Interviewer: The target is a YrhA family protein from Serratia: MKNMNDIVKELQKFAELLEYPVYPGFTANLPHYDFGRKIGSQQHDFWVQYGQFIRLMDGFQIDGIRIYGLENHGKSKYNRLIEYNGELTLISQKAPNTYVESYDHLIVIGNNGTDTFVYDVRTQKWDMRDRIAIDESYESHDTFESFLSSVVKTMQENNA

The starting minibinder is: MDKERIKEILSQADPEEREIARSIVHIAYGDEYDADDLDELPPEILERLADYAEIVEAEIRAR

This is the structural model for those sequences.
């Protein structure tokens, strides 16, 4: 998988094959969003890379794998990037005894049921982490393209 | 705190408190969530919800 266009084309192919919706690209201005917690102004690199993808496909849900988009394409508001991370920040404020501080530096971008997908502003890495033990990273990628290439590879292997 | 006590406390919660409880479950579990169906939740998630129920119980007593 060489670039974001190739990744999106492959995702579209799997969505069609497995009868999942294909979402259009997000064409509005990317939001100026304050994630709060300890993310701060360290989110430029995130938006450069996530933005490249979202312009082509506003998230997806294919074969149990979810990448959150910016618009509501389904029934759950928690499948939107801003809504999911906003609720996480609210929990950190209103229910701190239930909150895991490791989330303070993480933008949560999706999941596959057993893993949580994140961008870590401290390391500038895109991780697949354990959903319950969020400090445990199974894969760590320098770029979102590399991360998504790994997701596509997993889909190819599961559907071979 | 056991599941029945959690249910009792959350039944007295205001709408904001119940929304936070839903968010705690959804953040941990994913797409769909039913705060009234505690029997389907993993023990780790029930523990988090019990911890929040302690906060809600304290707030209710303060009213």
């Amino acid at each position: 998988m060489k670039n974001m266009n190739d990744i999106v084309k492959e995702l579209q192919k799997f969505a069609e094959l497995l009868e999942y919706p294909v979402y259009p690209g997000f064409t509005a201005n990317l939001p100026h969003y304050d994630f709060g917690r300890k993310i701060g102004s360290q989110q430029h690199d995130f938006w450069v890379q996530y933005g490249q993808f979202i312009r082509l496909m506003d998230g997806f849900q294919i074969d149990g794998i979810r990448i959150y988009g910016l618009e509501n394409h389904g029934k759950s508001k928690y499948n939107r990037l801003i809504e999911y991370n906003g609720e996480l920040t609210l929990i950190s404020q209103k229910a701190p005894n239930t909150y895991v501080e490791s989330y303070d530096h993480l933008i949560v971008i999706g999941n596959n049921g057993t893993d949580t997908f994140v961008y870590d502003v401290r390391t500038q890495k895109w991780d697949m982490r354990d959903r319950i033990a969020i400090d445990e990273s199974y894969e760590s990628h320098d770029t979102f393209e590399s991360f998504l290439s790994s997701v596509v590879k997993t889909m190819q292997e599961n559907n071979a | 705190m056991d599941k029945e006590r959690i249910k009792e406390i959350l039944s007295q919660a205001d709408p904001e408190e119940r929304e936070i409880a839903r968010s705690i479950v959804h953040i941990a579990y994913g797409d769909e969530y039913d705060a009234d169906d505690l029997d389907e939740l993993p023990p780790e998630i029930l523990e988090r919800l019990a911890d929040y129920a302690e906060i809600v119980e304290a707030e209710i007593r303060a009213r």

Designer: Every structure and binding outcome here is computed, not measured.

Interviewer: What does the binder mutation I20L do to the interaction?

Designer: It is predicted to tighten it greatly. On helix 2, Ile20 rests against target Leu90 and Lys94. Leucine keeps both and adds Ile91, while binder Ser23 gains contact with target Tyr78. Branching farther from the backbone probably fits this hydrophobic patch better. This candidate becomes the baseline.

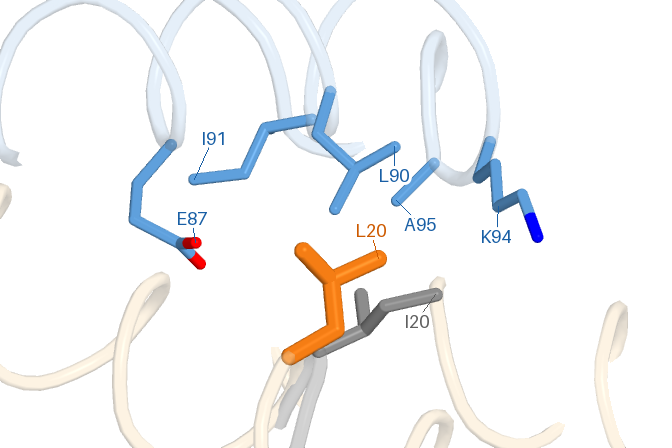
I20L near target Leu90, Ile91 and Lys94, with the old side chain gray, the new one orange and target residues blue. These views use one predicted model apiece and draw its polar contacts as dashes; the description keeps to bonds found in a majority of the models.

Interviewer: Suppose we introduce E19D+R48K. What happens to binding?

Designer: Predicted binding increases. Asp19 keeps the salt bridge to target Lys77, though near the like-charged Glu87. On helix 3, Lys48 hydrogen-bonds to the backbone of target Thr98, where arginine only packed. That bond may help, but the mutations' effects can't be separated. Both carry forward, despite binder Asp31 losing its salt bridge to target Arg66.

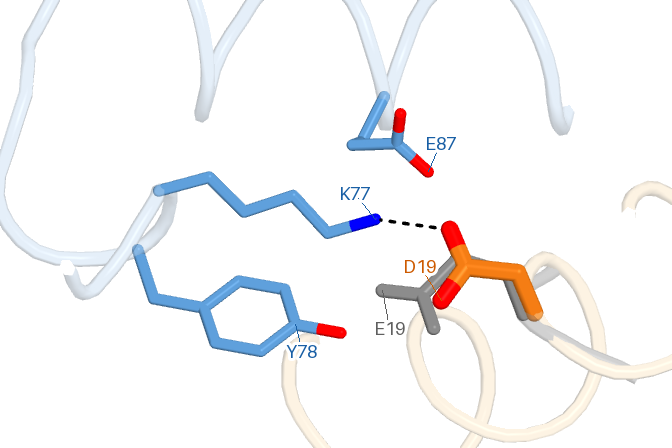
E19D near target Lys77, Tyr78 and Glu87.

Interviewer: Does I27V+E40K+I45L gain or lose affinity?

Designer: Neither; modelled affinity is about the same. On helix 2, the smaller Val27 trades target Tyr84, Glu87 and Leu88 for Ile91. Binder positions 40 and 45 have no lasting contact either way. The baseline stands.

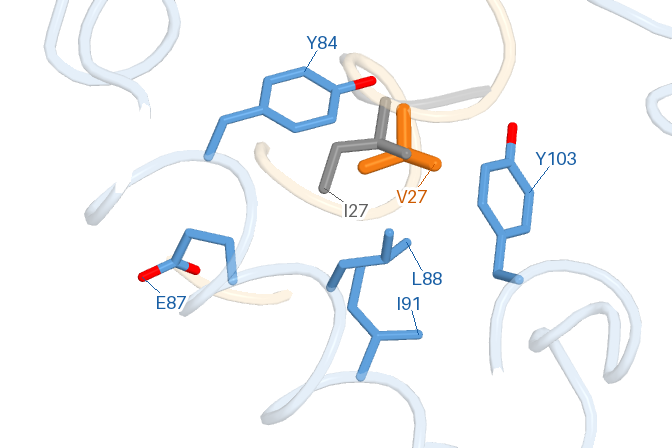
I27V near target Tyr84, Leu88 and Ile91.

Interviewer: Would D2S count as affinity-maturing?

Designer: No, predicted affinity stays flat. Neither side chain engages the target from this loop near the binder's N-terminus, so Asp2 stays.

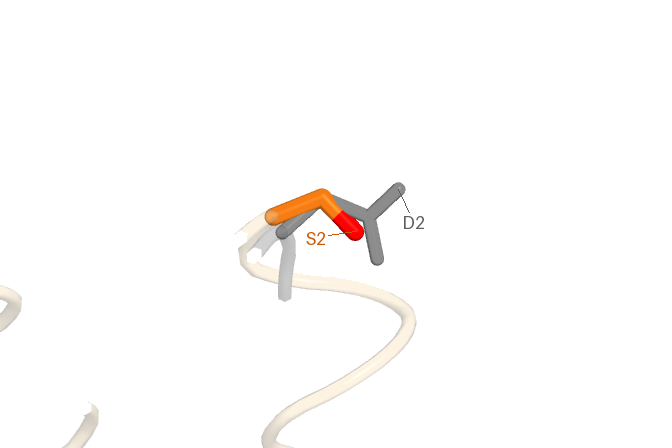
D2S, with no target residue close enough to draw.

Interviewer: What's the verdict on S23L+K48H+D51T?

Designer: Unfavorable: far weaker predicted binding, with no reliable binding arrangement. In the baseline, Ser23 hydrogen-bonds to target Tyr78 and Glu87, Lys48 to Thr98, and Asp51 on helix 3 to Asn97. Leucine has no hydroxyl to replace serine's, a plausible cause, but any of these mutations could contribute. All are dropped.

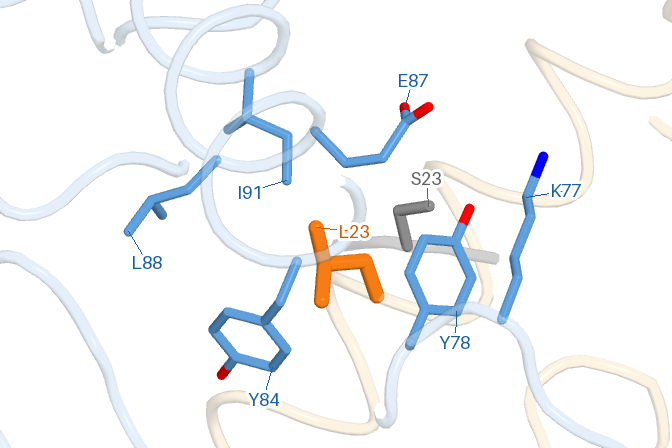
S23L near target Tyr78 and Glu87.

Interviewer: How does K48N affect the interaction?

Designer: It loosens it in the prediction. Lys48 bonds to the backbone of target Thr98, whereas asparagine only grazes that residue, probably because it is too short. Lysine stays.

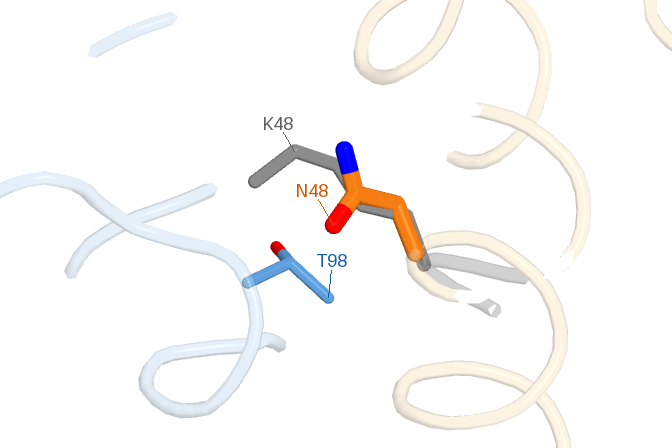
K48N near target Thr98.

Interviewer: And if we introduce P15E+I27V+E47Q?

Designer: Binding is expected to increase. Val27 gives up target Glu87 and Leu88, keeps Tyr84 and adds Ile91, while binder His26 settles against Tyr84. Positions 15 and 47 make no stable contact before or after. Since I27V also appeared in a neutral candidate, valine alone can't take the credit. This is the new baseline.

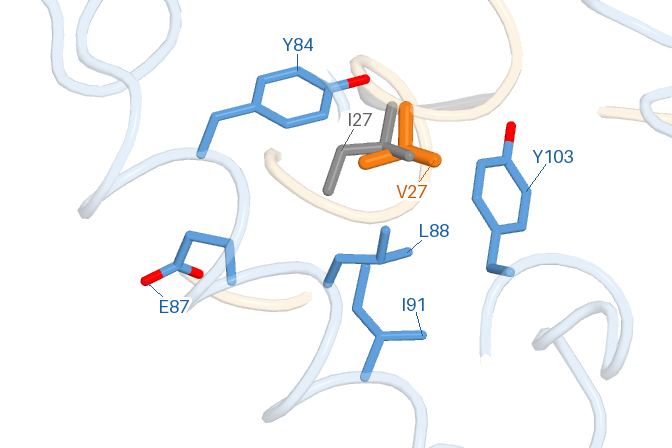
I27V near target Tyr84, Glu87, Leu88 and Ile91.

Interviewer: Does L20E+G30S gain or lose affinity?

Designer: It loses a great deal of predicted affinity, and its placement becomes uncertain. Glutamate puts a charge where Leu20 meets target Leu90, Ile91 and Lys94, and burying it is probably costly. Loop residue Gly30 only brushes target Arg131, though serine could also disturb that loop. Neither is kept.

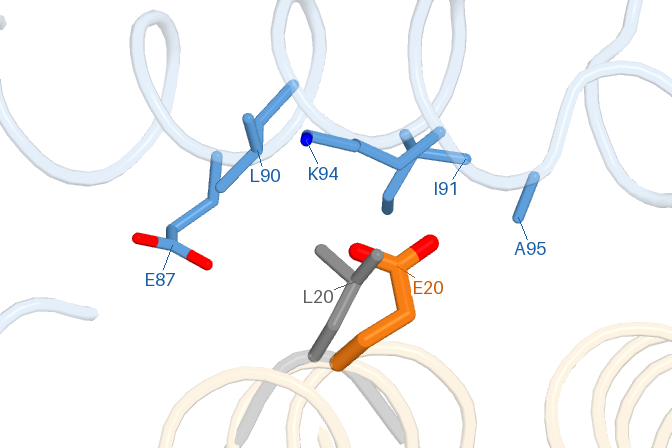
L20E, laid onto the baseline's pose, near target Leu90, Ile91 and Lys94.

Interviewer: Would R22I+Y29I+Y52M mature affinity?

Designer: No, computed affinity erodes sharply, leaving no dependable pose. On helix 2, Arg22 and Tyr29 only skim target Tyr78 and Arg131, respectively. Tyr52 on helix 3 lies against target Ala95, so losing its ring may matter, but that isn't isolated. The baseline stands.

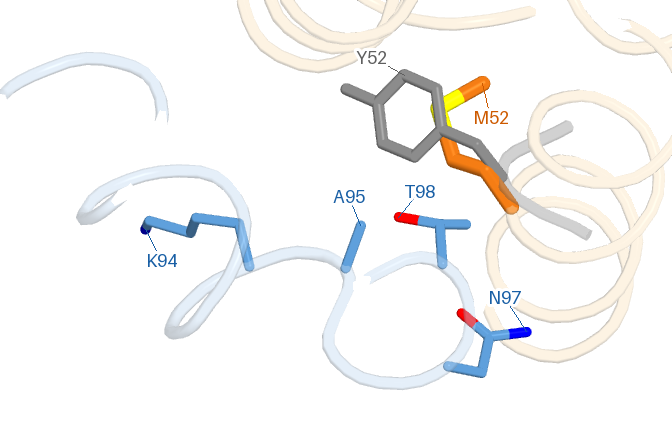
Y52M near target Lys94, Ala95, Asn97 and Thr98.

Interviewer: What's the binding verdict on V27F?

Designer: Strongly unfavorable in the model. Phenylalanine keeps valine's contacts with target Tyr84 and Ile91 and adds Glu87 and Leu88, but binder His26 loses Tyr84. With both isoleucine and valine tolerated here, the ring is probably too bulky: touching more residues needn't mean fitting better. Valine stays.

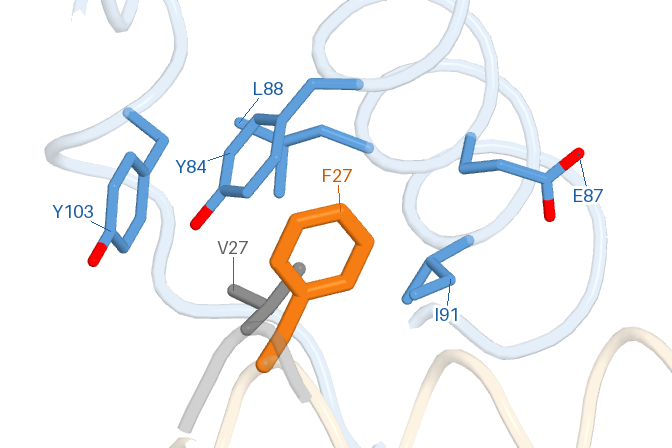
V27F near target Tyr84, Glu87, Leu88 and Ile91.

Interviewer: What does L10F+D14T do to the interaction?

Designer: Nothing notable; the predicted interaction holds. Position 10 on helix 1 and position 14 in the following loop make no sustained target contact with old or new side chains. The baseline is unchanged.

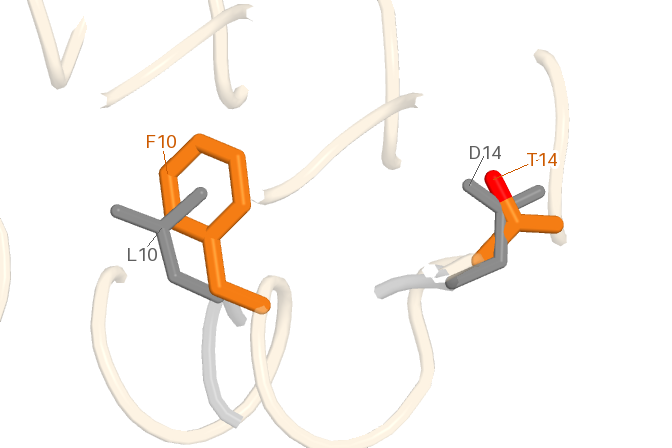
L10F+D14T, with no target residue close enough to draw.

Interviewer: Suppose we make D19Q+R22N+Y29K. What happens?

Designer: Predicted binding decreases. Neutral Gln19 loses the salt bridge to target Lys77, Asn22 loses arginine's light touch on Tyr78, and binder Ser23 also leaves Tyr78. Lys29 gains a backbone hydrogen bond with target Arg131, and binder His26 and Val27 bond to Glu87 and Tyr84, respectively. Those gains apparently can't offset losing the target's Lys77–Tyr78 loop, so the candidate is dropped.

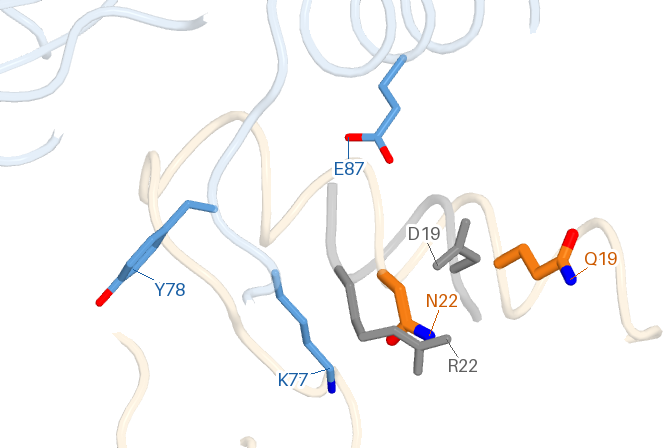
D19Q+R22N near target Lys77, Tyr78 and Glu87.

Interviewer: Does I24F+A28I+I55L gain or lose affinity?

Designer: It loses heavily in predicted affinity. On helix 2, Phe24 retains target Ile91 and Thr98, and Ile28 meets Tyr103, where alanine grazed Arg131 and Ile132. On helix 3, Leu55 keeps target Asn97 but loses Ala95. Despite new contacts from binder Val27 and Tyr29, Ser23 loosens its hold on target Tyr78 and His26 leaves Tyr84. The added bulk may shift helix 2. None is kept.

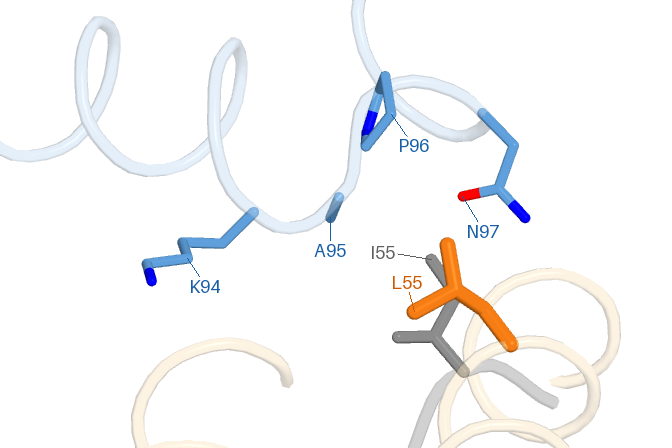
I55L near target Ala95 and Asn97.

Interviewer: Would D14T+E32K+E44D be affinity-maturing?

Designer: Yes, it is predicted to mature affinity. Loop positions 14 and 32 have no regular target contact, and shortening Glu44 on helix 3 removes a faint touch on target Ile132. Binder Tyr29 now packs against Ile132, while Val27 leaves target Tyr84. These contacts don't clearly explain the gain. All three mutations join the baseline.

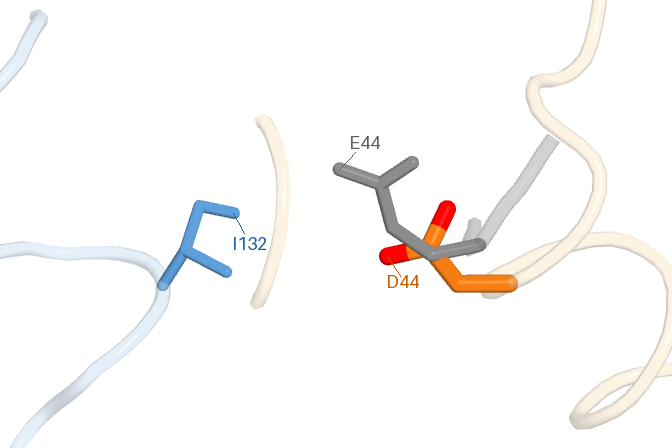
E44D near target Ile132.

Interviewer: What's the verdict on S23V+D51N+Y52I?

Designer: Unfavorable: much weaker modelled binding, and no trustworthy pose. Valine lacks the hydroxyl Ser23 offers target Tyr78 and Glu87. The candidate also alters Asp51, which has a backbone hydrogen bond with target Asn97, and removes Tyr52's ring from target Ala95. It resembles the earlier loss with leucine at 23, but both candidates also change position 51, so blame is uncertain. The baseline stands.

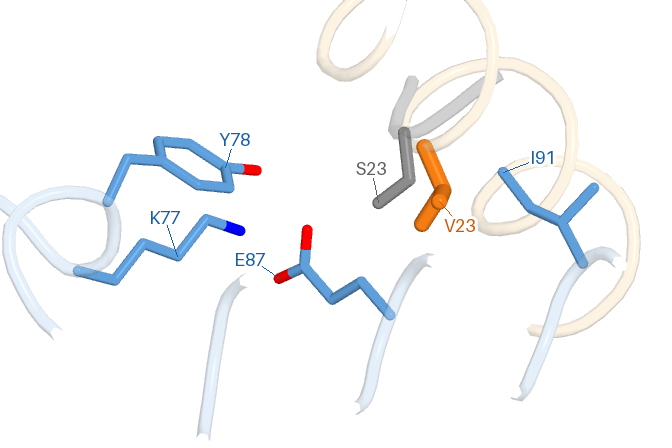
S23V near target Tyr78 and Glu87.

Interviewer: What does L20R+I24T+K48M do to the interaction?

Designer: It is predicted to loosen it greatly, leaving the binder's placement unclear. Arginine brings charge to Leu20's patch on target Leu90, Ile91 and Lys94. Threonine is smaller and more polar than Ile24, which covers target Ile91 and Thr98, and methionine lacks Lys48's amine for bonding to Thr98. Each could hurt, and none is kept.

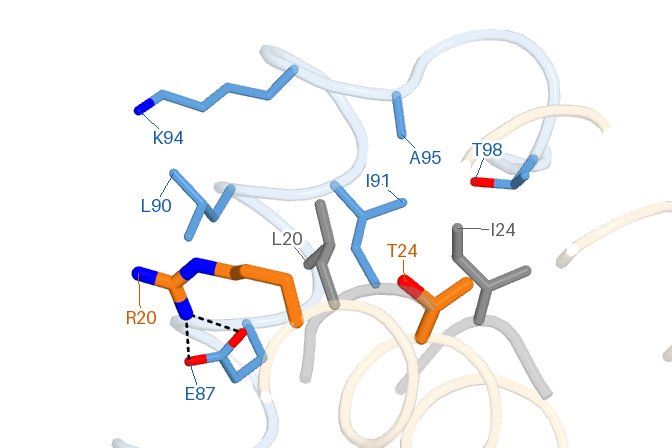
L20R+I24T near target Leu90, Ile91, Lys94 and Thr98.

Interviewer: Which design is best overall?

Designer: The one carrying D14T+P15E+E19D+I20L+I27V+E32K+E44D+E47Q+R48K. Its interface is confidently modelled, and its predicted binding is far stronger than the starting design's: MDKERIKEILSQATEEERDLARSIVHVAYGDKYDADDLDELPPDILQKLADYAEIVEAEIRAR

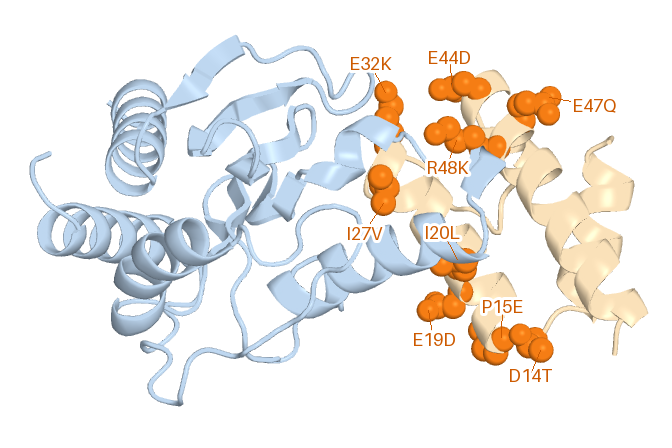
The final complex, with the target pale blue, the binder pale orange and side chains that differ from the start as orange spheres.

Interviewer: What does this target want from a binder?

Designer: The predictions favor medium-sized aliphatic side chains along helix 2: Leu20 against target Leu90, Ile91 and Lys94, Ile24 against Ile91 and Thr98, and Val27, which ends up against Leu88 and Tyr103. Beside these, they favor an acid at 19 for target Lys77 and a small hydroxyl at 23 for Tyr78 and Glu87. The best design also rests His26 on target Tyr78 and Tyr84, and Tyr29 on Ile132.

On helix 3, they favor a long hydrogen-bond donor at 48 to reach target Thr98, with Asp51, Tyr52 and Ile55 retained against target Ala95 and Asn97.

The clearest things to avoid are a bulky ring at 27 and a short side chain like asparagine at 48. Charge at 20, a hydrophobic residue at 23, loss of the acid at 19 and extra bulk at 24 and 28 also look unfavorable, though that evidence comes only from combined mutations.